A binder for this site on the HTH hxlR-type domain-containing protein must reconcile two kinds of chemistry. A loop rich in proline, valine and isoleucine offers nonpolar side chains and backbone hydrogen-bonding groups, while the neighbouring helices and strands present arginine, histidine and threonine. The binder here is a nanobody. All structures and outcomes are computed, and none comes from an assay.

Target: MQTDVNKERICPVAKTLSLIGGKWKGLLIYRLIDGKKRFNELQRMNPRISHRSLTLQLRELEASGLIKRTVYPVIPPKVEYELTELGQSMKPIIIAMYQWGRDYQDKESEGTASAKQTR

Starting nanobody: EVQLVESGGGLVRAGGSLRLSCAASLRTSSYSIIVMGWFRQDPGKEREFVAAINLYDGSTSYPDSVKGRFTISKDNARNAVYLQMNNLKPEDTAVYYCAVYLENIDTLDQKEYWGQGTQVTVSS

Predicted structure:
């Protein structure tokens, strides 16, 4: 007989993907590793994201506790985003993704260049 | 979509005090008020920042010219802010404008609104 515990717990990999998965969230965490950014800075660093999508992604990351949004009491208001301590703890994961992706892209370039040379 | 009610200006002797008030009525649920504050301006001069307050966390900002003499405070129930101006100097004579910054809940776009201005005159 199954006990009454843990009926809502999912695989930890699935949990991580629920927090940083999708097209943009991991990339936004990557862009924030080295410090605070304003909305327009993040959009310029990721020019294919729409304004609406960036707004949604940042809101979801804030709700997950991975980033914080600060509104400074200056006129006009300054708004900045930065990783929380929890968000900073994602850094080893993000760097591993970067390194694996870079190595994968390097292999694609070598394979493509070799194929073109035999023609 | 915002109505502002300003009050509290007038004539006061140097060393005196005044308290400015600015209340905002927000007629839409699409925006929230994030920051309120004051600028001041003499004719022919640029506007000078005076004070601002974040309505969520209560943090404040002042320039050196008024720090220690002016205090901004909030009343979230009324969407109102108050500027207590102590130890007034003739150099504080200006029109004081309430500034209100809204943020769209969904898009984060900001809008700014300004009051009509309140004259403060400090005589020596």
């Amino acid at each position: 007989m199954q006990t009454d515990v843990n009926k809502e717990r999912i695989c930890p990999v699935a949990k991580t993907l629920s927090l940083i998965g999708g097209k943009w969230k991991g990339l936004l965490i990557y862009r924030l590793i080295d410090g605070k950014k304003r909305f327009n800075e993040l959009q310029r660093m990721n020019p294919r994201i729409s304004h609406r999508s960036l707004t949604l992604q940042l809101r979801e990351l804030e709700a997950s506790g991975l980033i914080k949004r600060t509104v400074y009491p200056v006129i006009p208001p300054k708004v900045e985003y930065e990783l929380t301590e929890l968000g900073q703890s994602m850094k080893p994961i993000i760097i591993a993704m970067y390194q694996w992706g870079r190595d994968y892209q390097d292999k694609e370039s070598e394979g493509t260049a070799s194929a073109k040379q035999t023609r | 979509e915002v109505q502002l009610v300003e009050s509290g200006g007038g004539l006061v002797r140097a060393g005196g005090s005044l308290r400015l008030s600015c209340a905002a009525s927000l007629r839409t649920s699409s925006y929230s008020i994030i920051v309120m504050g004051w600028f001041r301006q003499d004719p022919g001069k640029e506007r000078e920042f005076v004070a601002a307050i974040n309505l969520y966390d209560g943090s404040t900002s002042y320039p050196d010219s008024v720090k220690g003499r002016f205090t901004i405070s909030k009343d979230n129930a009324r969407n109102a802010v108050y500027l207590q101006m102590n130890n007034l100097k003739p150099e504080d004579t200006a029109v004081y404008y309430c500034a209100v910054y809204l943020e769209n809940i969904d898009t984060l776009d900001q809008k700014e609104y300004w009051g009509q201005g309140t004259q403060v005159t400090v005589s020596s």

Numbering runs sequentially along each chain and follows no antibody scheme. Each step mutates the baseline, meaning the best nanobody so far.

## Step 1: Two aromatic substitutions

Tyr101→Phe/Glu103→Tyr alters CDR3, where the tyrosine lies against target Ile75, Pro76 and Pro77 and the glutamate forms a salt bridge with target Arg69. With these mutations, predicted binding comes out far weaker than for the baseline. No reliable pose emerges. Loss of the charge pair is a plausible cause, though it is not tested alone.

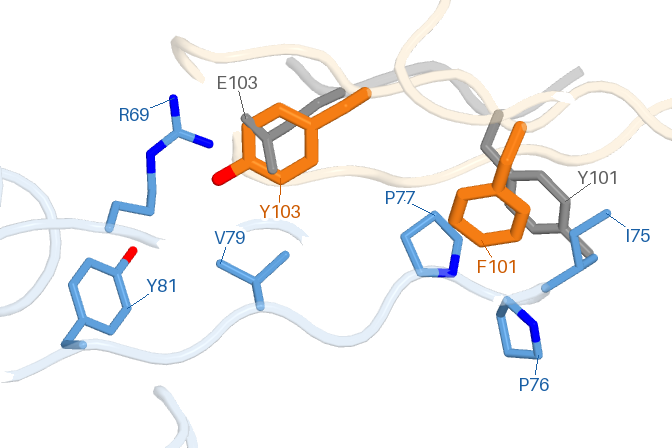
Tyr101→Phe/Glu103→Tyr near target Arg69, Ile75 and Pro77, with old side chains gray, new ones orange and target residues blue. In every panel, a dashed line is a polar contact in that particular model; the description keeps to bonds found in a majority of the models.

## Step 2: A charge in CDR1

Val35→Arg/Ile105→Leu replaces a valine resting on target Pro77 and a CDR3 isoleucine whose backbone hydrogen-bonds to target Arg59. The pair appears to impair modelled binding severely. The complex is uncertain, but arginine may be too long and polar for the nonpolar loop.

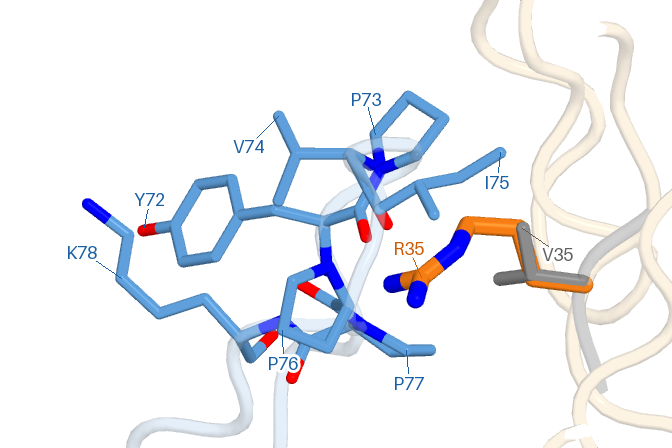
Val35→Arg laid onto the baseline pose, beside target Tyr72 to Lys78.

## Step 3: Polar side-chain length

In Asn54→Ser/Asp109→Glu, the CDR2 asparagine hydrogen-bonds to the backbone of target Val71, and the CDR3 aspartate grazes target His51. Predicted binding remains comparable, and the baseline stays. Ser54 keeps the bond and meets target Pro73, which may explain the tolerance. Glu109 finds no steady partner.

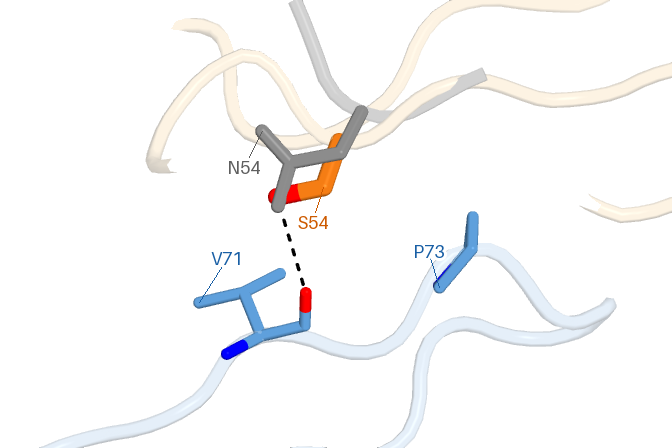
Asn54→Ser beside target Val71 and Pro73.

## Step 4: Larger nonpolar groups

Val35→Ile/Leu108→Trp enlarges residues touching target Pro77 and Thr55, respectively. The computed interaction is essentially undisturbed, and neither mutation is kept. Trp108 spreads across target Thr55, Leu58, Arg59, Arg69 and Tyr81, but binder Ile105 loses its backbone bond to that Arg59. Gains and losses may cancel.

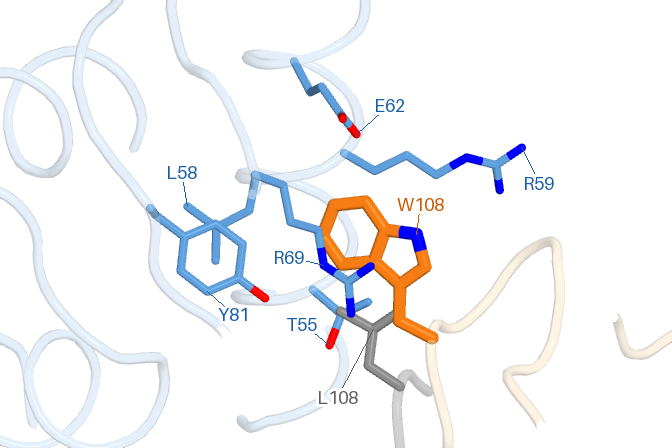
Leu108→Trp among target Thr55, Leu58, Arg59, Arg69 and Tyr81.

## Step 5: Marginal contacts

Ile53→Met/Gln110→Ile changes a CDR2 residue that brushes target Pro73 and a CDR3 residue that brushes target Pro77 and Val79. The pair makes predicted binding stronger and enters the baseline. Both new side chains still touch only lightly, while binder Ala52 gains target Val74 and binder Phe39 loses target Ile75. Isoleucine may suit the nonpolar surroundings, but the contacts do not clearly explain the gain.

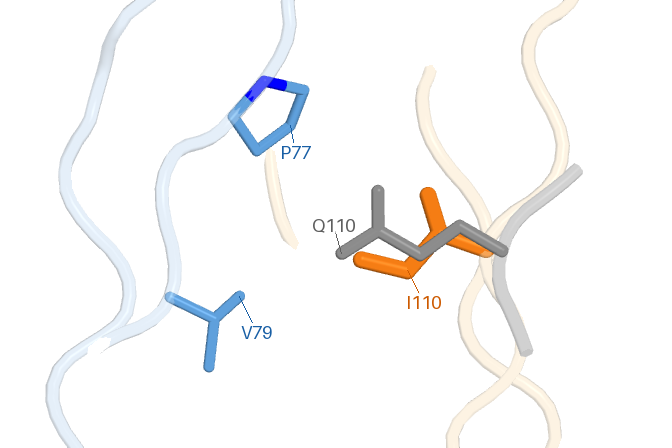
Gln110→Ile near target Pro77 and Val79.

## Step 6: Charge beside the helix

Thr107→Lys/Asp109→Ser replaces CDR3 residues that skim target His51, with the threonine also near target Thr55. Against the baseline, the variant ranks far lower for predicted binding. It has no dependable pose. A more positive CDR3 may be repelled by the target's nearby arginines.

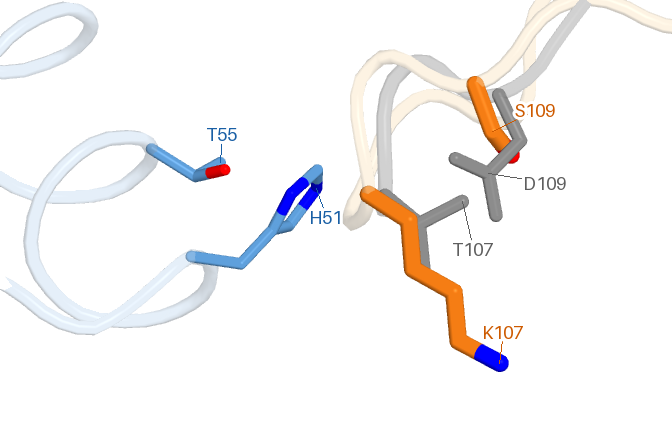
Thr107→Lys/Asp109→Ser near target His51 and Thr55.

## Step 7: Two tyrosines

Tyr56→Asp/Tyr101→Asn removes a CDR2 ring with no steady contact and the CDR3 ring covering target Ile75 to Pro77. With this pair, predicted binding comes out stronger, giving a new baseline. Asn101 still touches target Pro77 and hydrogen-bonds to the backbone of target Val74. Binder Val35 and Phe39 settle against target Ile75 as binder Phe49 leaves it. The small amide probably suits the loop's exposed backbone, although Asp56 may contribute.

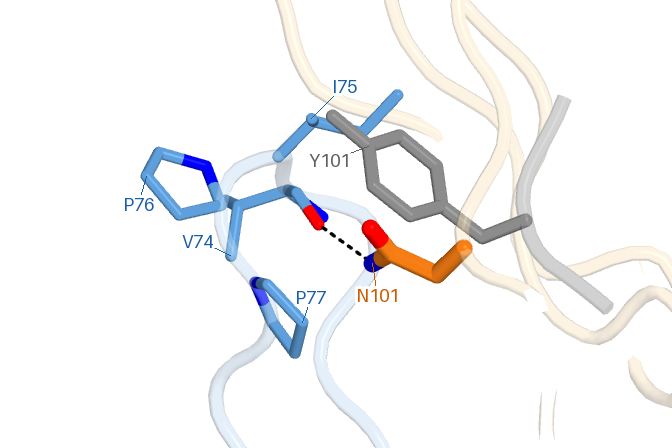
Tyr101→Asn beside target Val74 to Pro77.

## Step 8: Redistributing charge

In Ala52→Asp/Ser59→Arg/Asp106→Thr, both CDR2 residues lie at the fringe of target Pro73, and the aspartate's backbone bonds to target Arg59. The set appears to impair predicted binding greatly. Thr106 preserves that bond, but backbone hydrogen bonds between binder Asn54 and target Val71, and between binder Thr107 and target His51, disappear. This suggests a shifted fit.

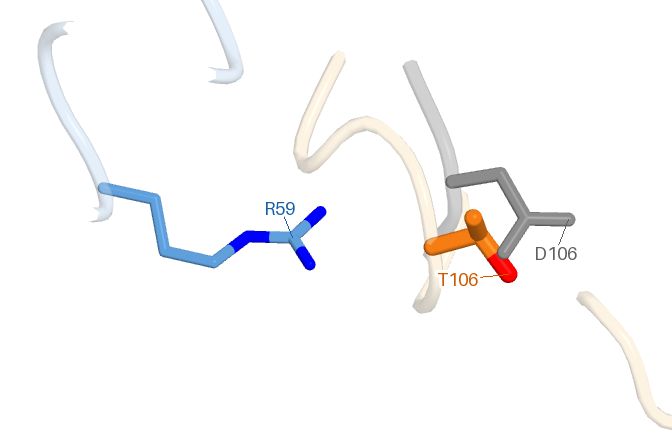
Asp106→Thr beside target Arg59.

## Step 9: Volume in CDR1

Val35→Phe/Gly37→Asn enlarges a valine seated on target Pro73 and Ile75 and a glycine just reaching the latter. Computed binding deteriorates sharply. No convincing complex forms, perhaps because the added bulk crowds the target loop.

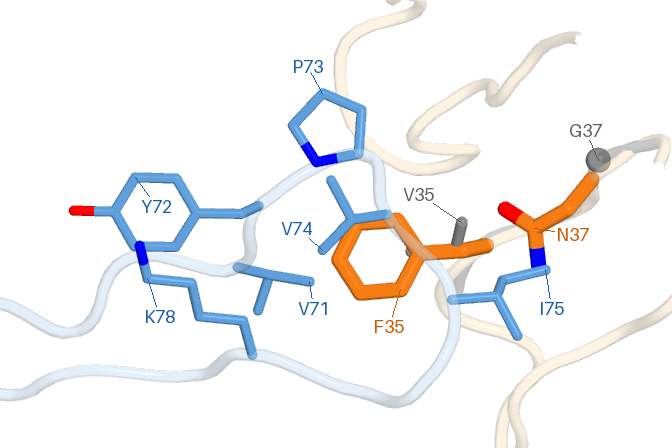
Val35→Phe/Gly37→Asn laid onto the baseline pose, near target Val71 to Ile75.

## Step 10: Revisiting starting residues

Asn101→Tyr/Ile110→Gln reverts the asparagine bonded to target Val74 and the isoleucine now resting on target Pro77 and Val79. The predicted interaction is undermined. Tyrosine recovers its old packing without the backbone bond, and glutamine makes only glancing contact. This supports the value of Asn101 and Ile110 together, without separating them.

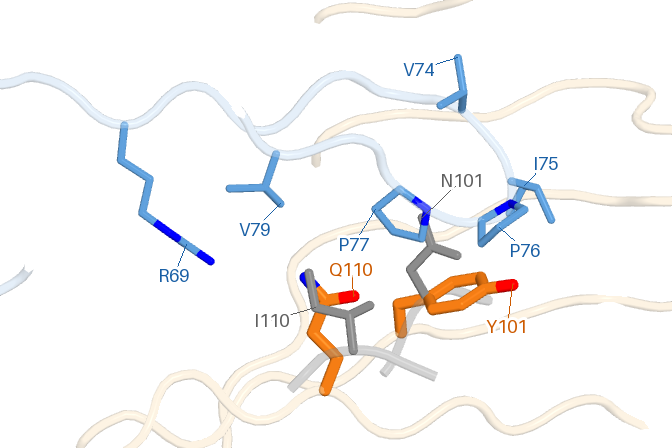
Asn101→Tyr/Ile110→Gln near target Val74, Pro77 and Val79.

## Step 11: Two small residues

Gly37→Glu/Ala52→Met lengthens residues that lightly touch the target loop, glycine at Ile75 and alanine at Pro73 and Val74. The change makes expected binding far weaker. The pose is unresolved, and crowding is again a reasonable inference.

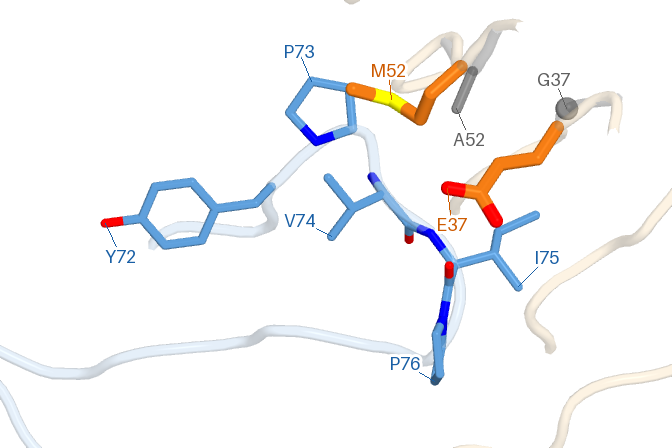
Gly37→Glu/Ala52→Met laid onto the baseline pose, beside target Tyr72 to Pro76.

## Step 12: Earlier mutations recombined

Val35→Ile/Asn54→Ser alters the valine on target Pro73 and Ile75 and the asparagine bonded to target Val71. Compared with the baseline, the variant ranks far lower for predicted binding. Ser54 retains its bond, but binder Asn101 loses its bond to target Val74, and binder Ile110 loses target Val79. Each mutation belonged to a neutral pair earlier, so tolerance seems to depend on the surrounding sequence.

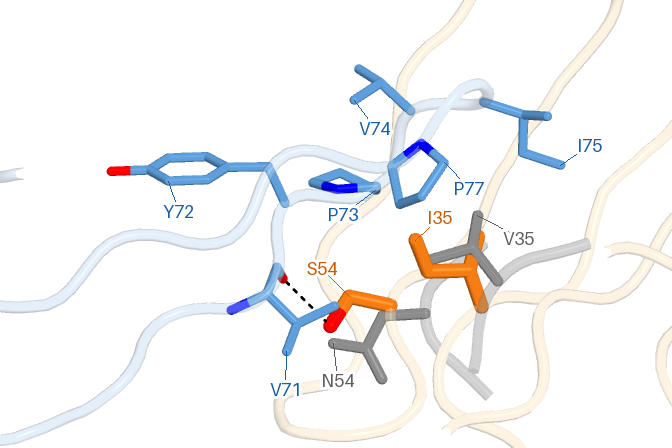
Val35→Ile/Asn54→Ser near target Val71, Pro73, Ile75 and Pro77.

## Step 13: Acids and packing in CDR3

Glu103→Thr/Asp109→Ser/Ile110→Tyr changes, in order, the salt-bridge partner of target Arg69, a residue now hydrogen-bonded to target His51, and the side chain on target Pro77 and Val79. With these mutations, modelled binding comes out far weaker. No trustworthy pose remains. Removing acids from opposite a basic surface may be responsible, as may the tyrosine's bulk.

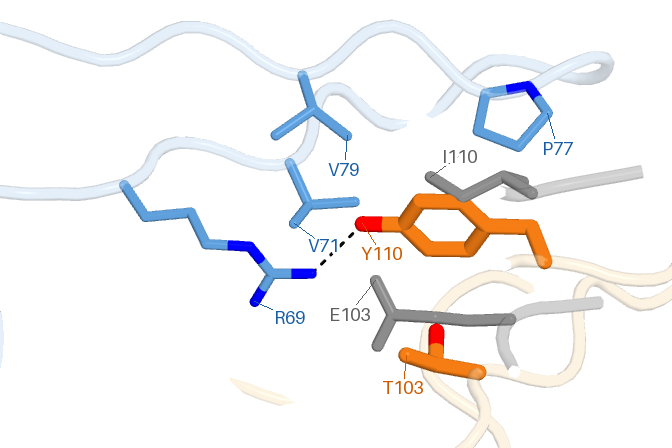
Glu103→Thr/Ile110→Tyr near target Arg69, Val71, Pro77 and Val79.

## Step 14: Two glycines

Asn101→Gly/Asp109→Gly replaces residues hydrogen-bonded to target Val74 and His51, respectively. The pair appears to impair predicted binding. Both bonds vanish, and glycine may also loosen CDR3. Small size alone therefore seems unlikely to explain why asparagine suits position 101.

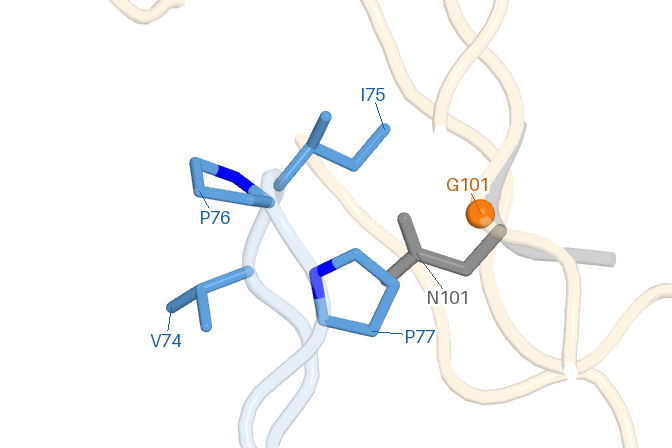
Asn101→Gly beside target Val74 to Pro77.

## Step 15: Shorter side chains

In Ser30→Gly/Leu102→Val/Leu108→Ser, only Leu108 has a steady contact, against target Thr55. Predicted binding improves, and all three mutations are carried forward. Ser108 touches target Phe39 and makes side-chain and backbone hydrogen bonds with target Thr55. Binder Asp106 gains a salt bridge to target Arg52 and moves its backbone bond from target Arg59 to Thr55. A small hydroxyl side chain may seat CDR3 better on the helix, though the other mutations could act indirectly.

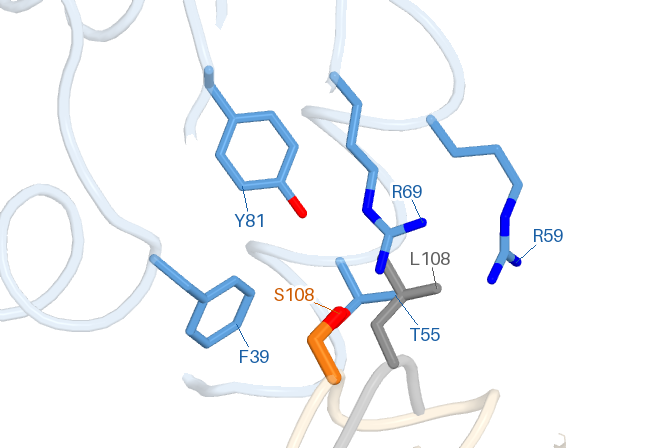
Leu108→Ser among target Phe39, Thr55 and Arg59.

## Step 16: Around the loop

Ala52→Ile/Asn101→Asp/Ile110→Val alters residues that meet the target at Pro73, at Val74 and Pro77, and at Pro77 and Val79, respectively. The computed interaction is badly undermined. No pose is credible. Aspartate lacks the amide's hydrogen-bond donor and brings charge to a nonpolar patch, a possible cause alongside crowding at binder position 52.

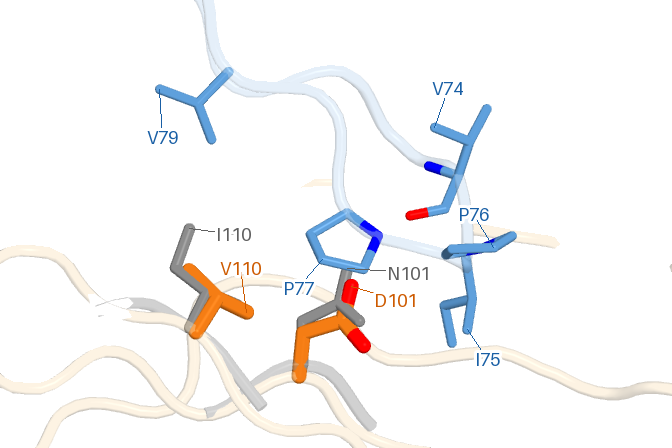
Asn101→Asp/Ile110→Val laid onto the baseline pose, near target Val74, Pro77 and Val79.

## Step 17: Polar to nonpolar

Asn54→Ile/Ser108→Trp replaces the hydrogen-bond partners of target Val71 and Thr55. The pair makes predicted binding far weaker. Ile54 covers target Val71 to Pro73 and Trp108 packs as broadly as in step 4, yet the hydrogen bonds at both positions are gone, as is the salt bridge to target Arg52. Wider contact apparently cannot repay these polar losses.

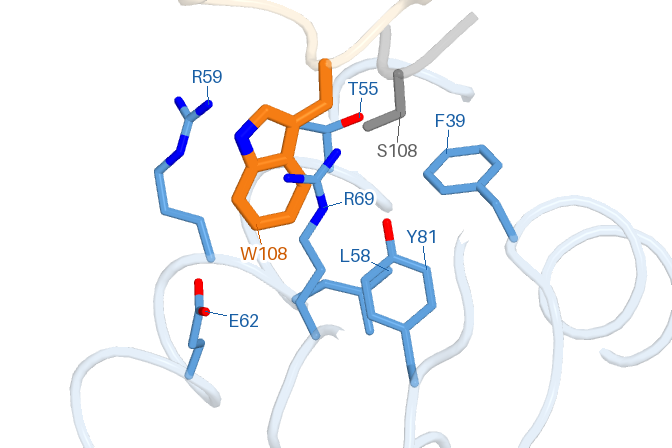
Ser108→Trp among target Phe39, Thr55, Arg59, Arg69 and Tyr81.

## The resulting design and the target's preferences

The best design comes from step 15 and ranks far above the start in predicted binding, with a confidently modelled interface. It carries Ser30→Gly/Ile53→Met/Tyr56→Asp/Tyr101→Asn/Leu102→Val/Leu108→Ser/Gln110→Ile.

Final nanobody: EVQLVESGGGLVRAGGSLRLSCAASLRTSGYSIIVMGWFRQDPGKEREFVAAMNLDDGSTSYPDSVKGRFTISKDNARNAVYLQMNNLKPEDTAVYYCAVNVENIDTSDIKEYWGQGTQVTVSS

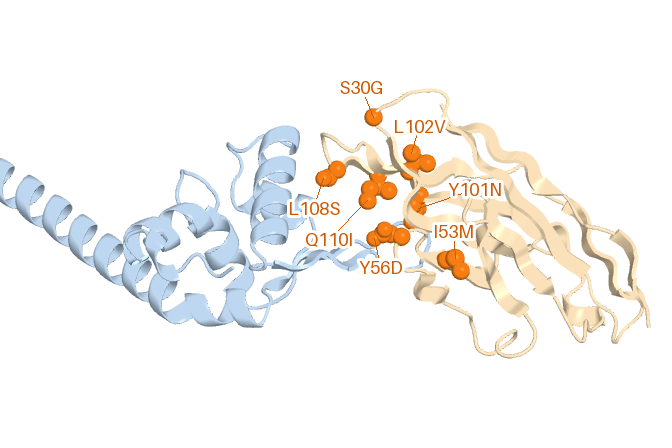
The final complex, with the target pale blue, the binder pale orange and side chains that differ from the start as orange spheres.

Along the target's Val71 to Val79 stretch, the predictions favor nonpolar packing from binder Ile34, Val35, Phe39, Ala52, Ala99 and Ile110, with neutral hydrogen-bonding side chains at binder positions 54 and 101 reaching the backbone. On the polar side they favor acids at binder positions 103, 106 and 109, facing target Arg69, Arg52 and His51, and a small hydroxyl side chain at 108 facing target Thr55.

They disfavor bulky or charged residues at binder positions 35, 37 and 52, a more positive CDR3, and trading hydrogen bonds for nonpolar area. Because every step combines mutations, each preference is an inference from the pattern as a whole.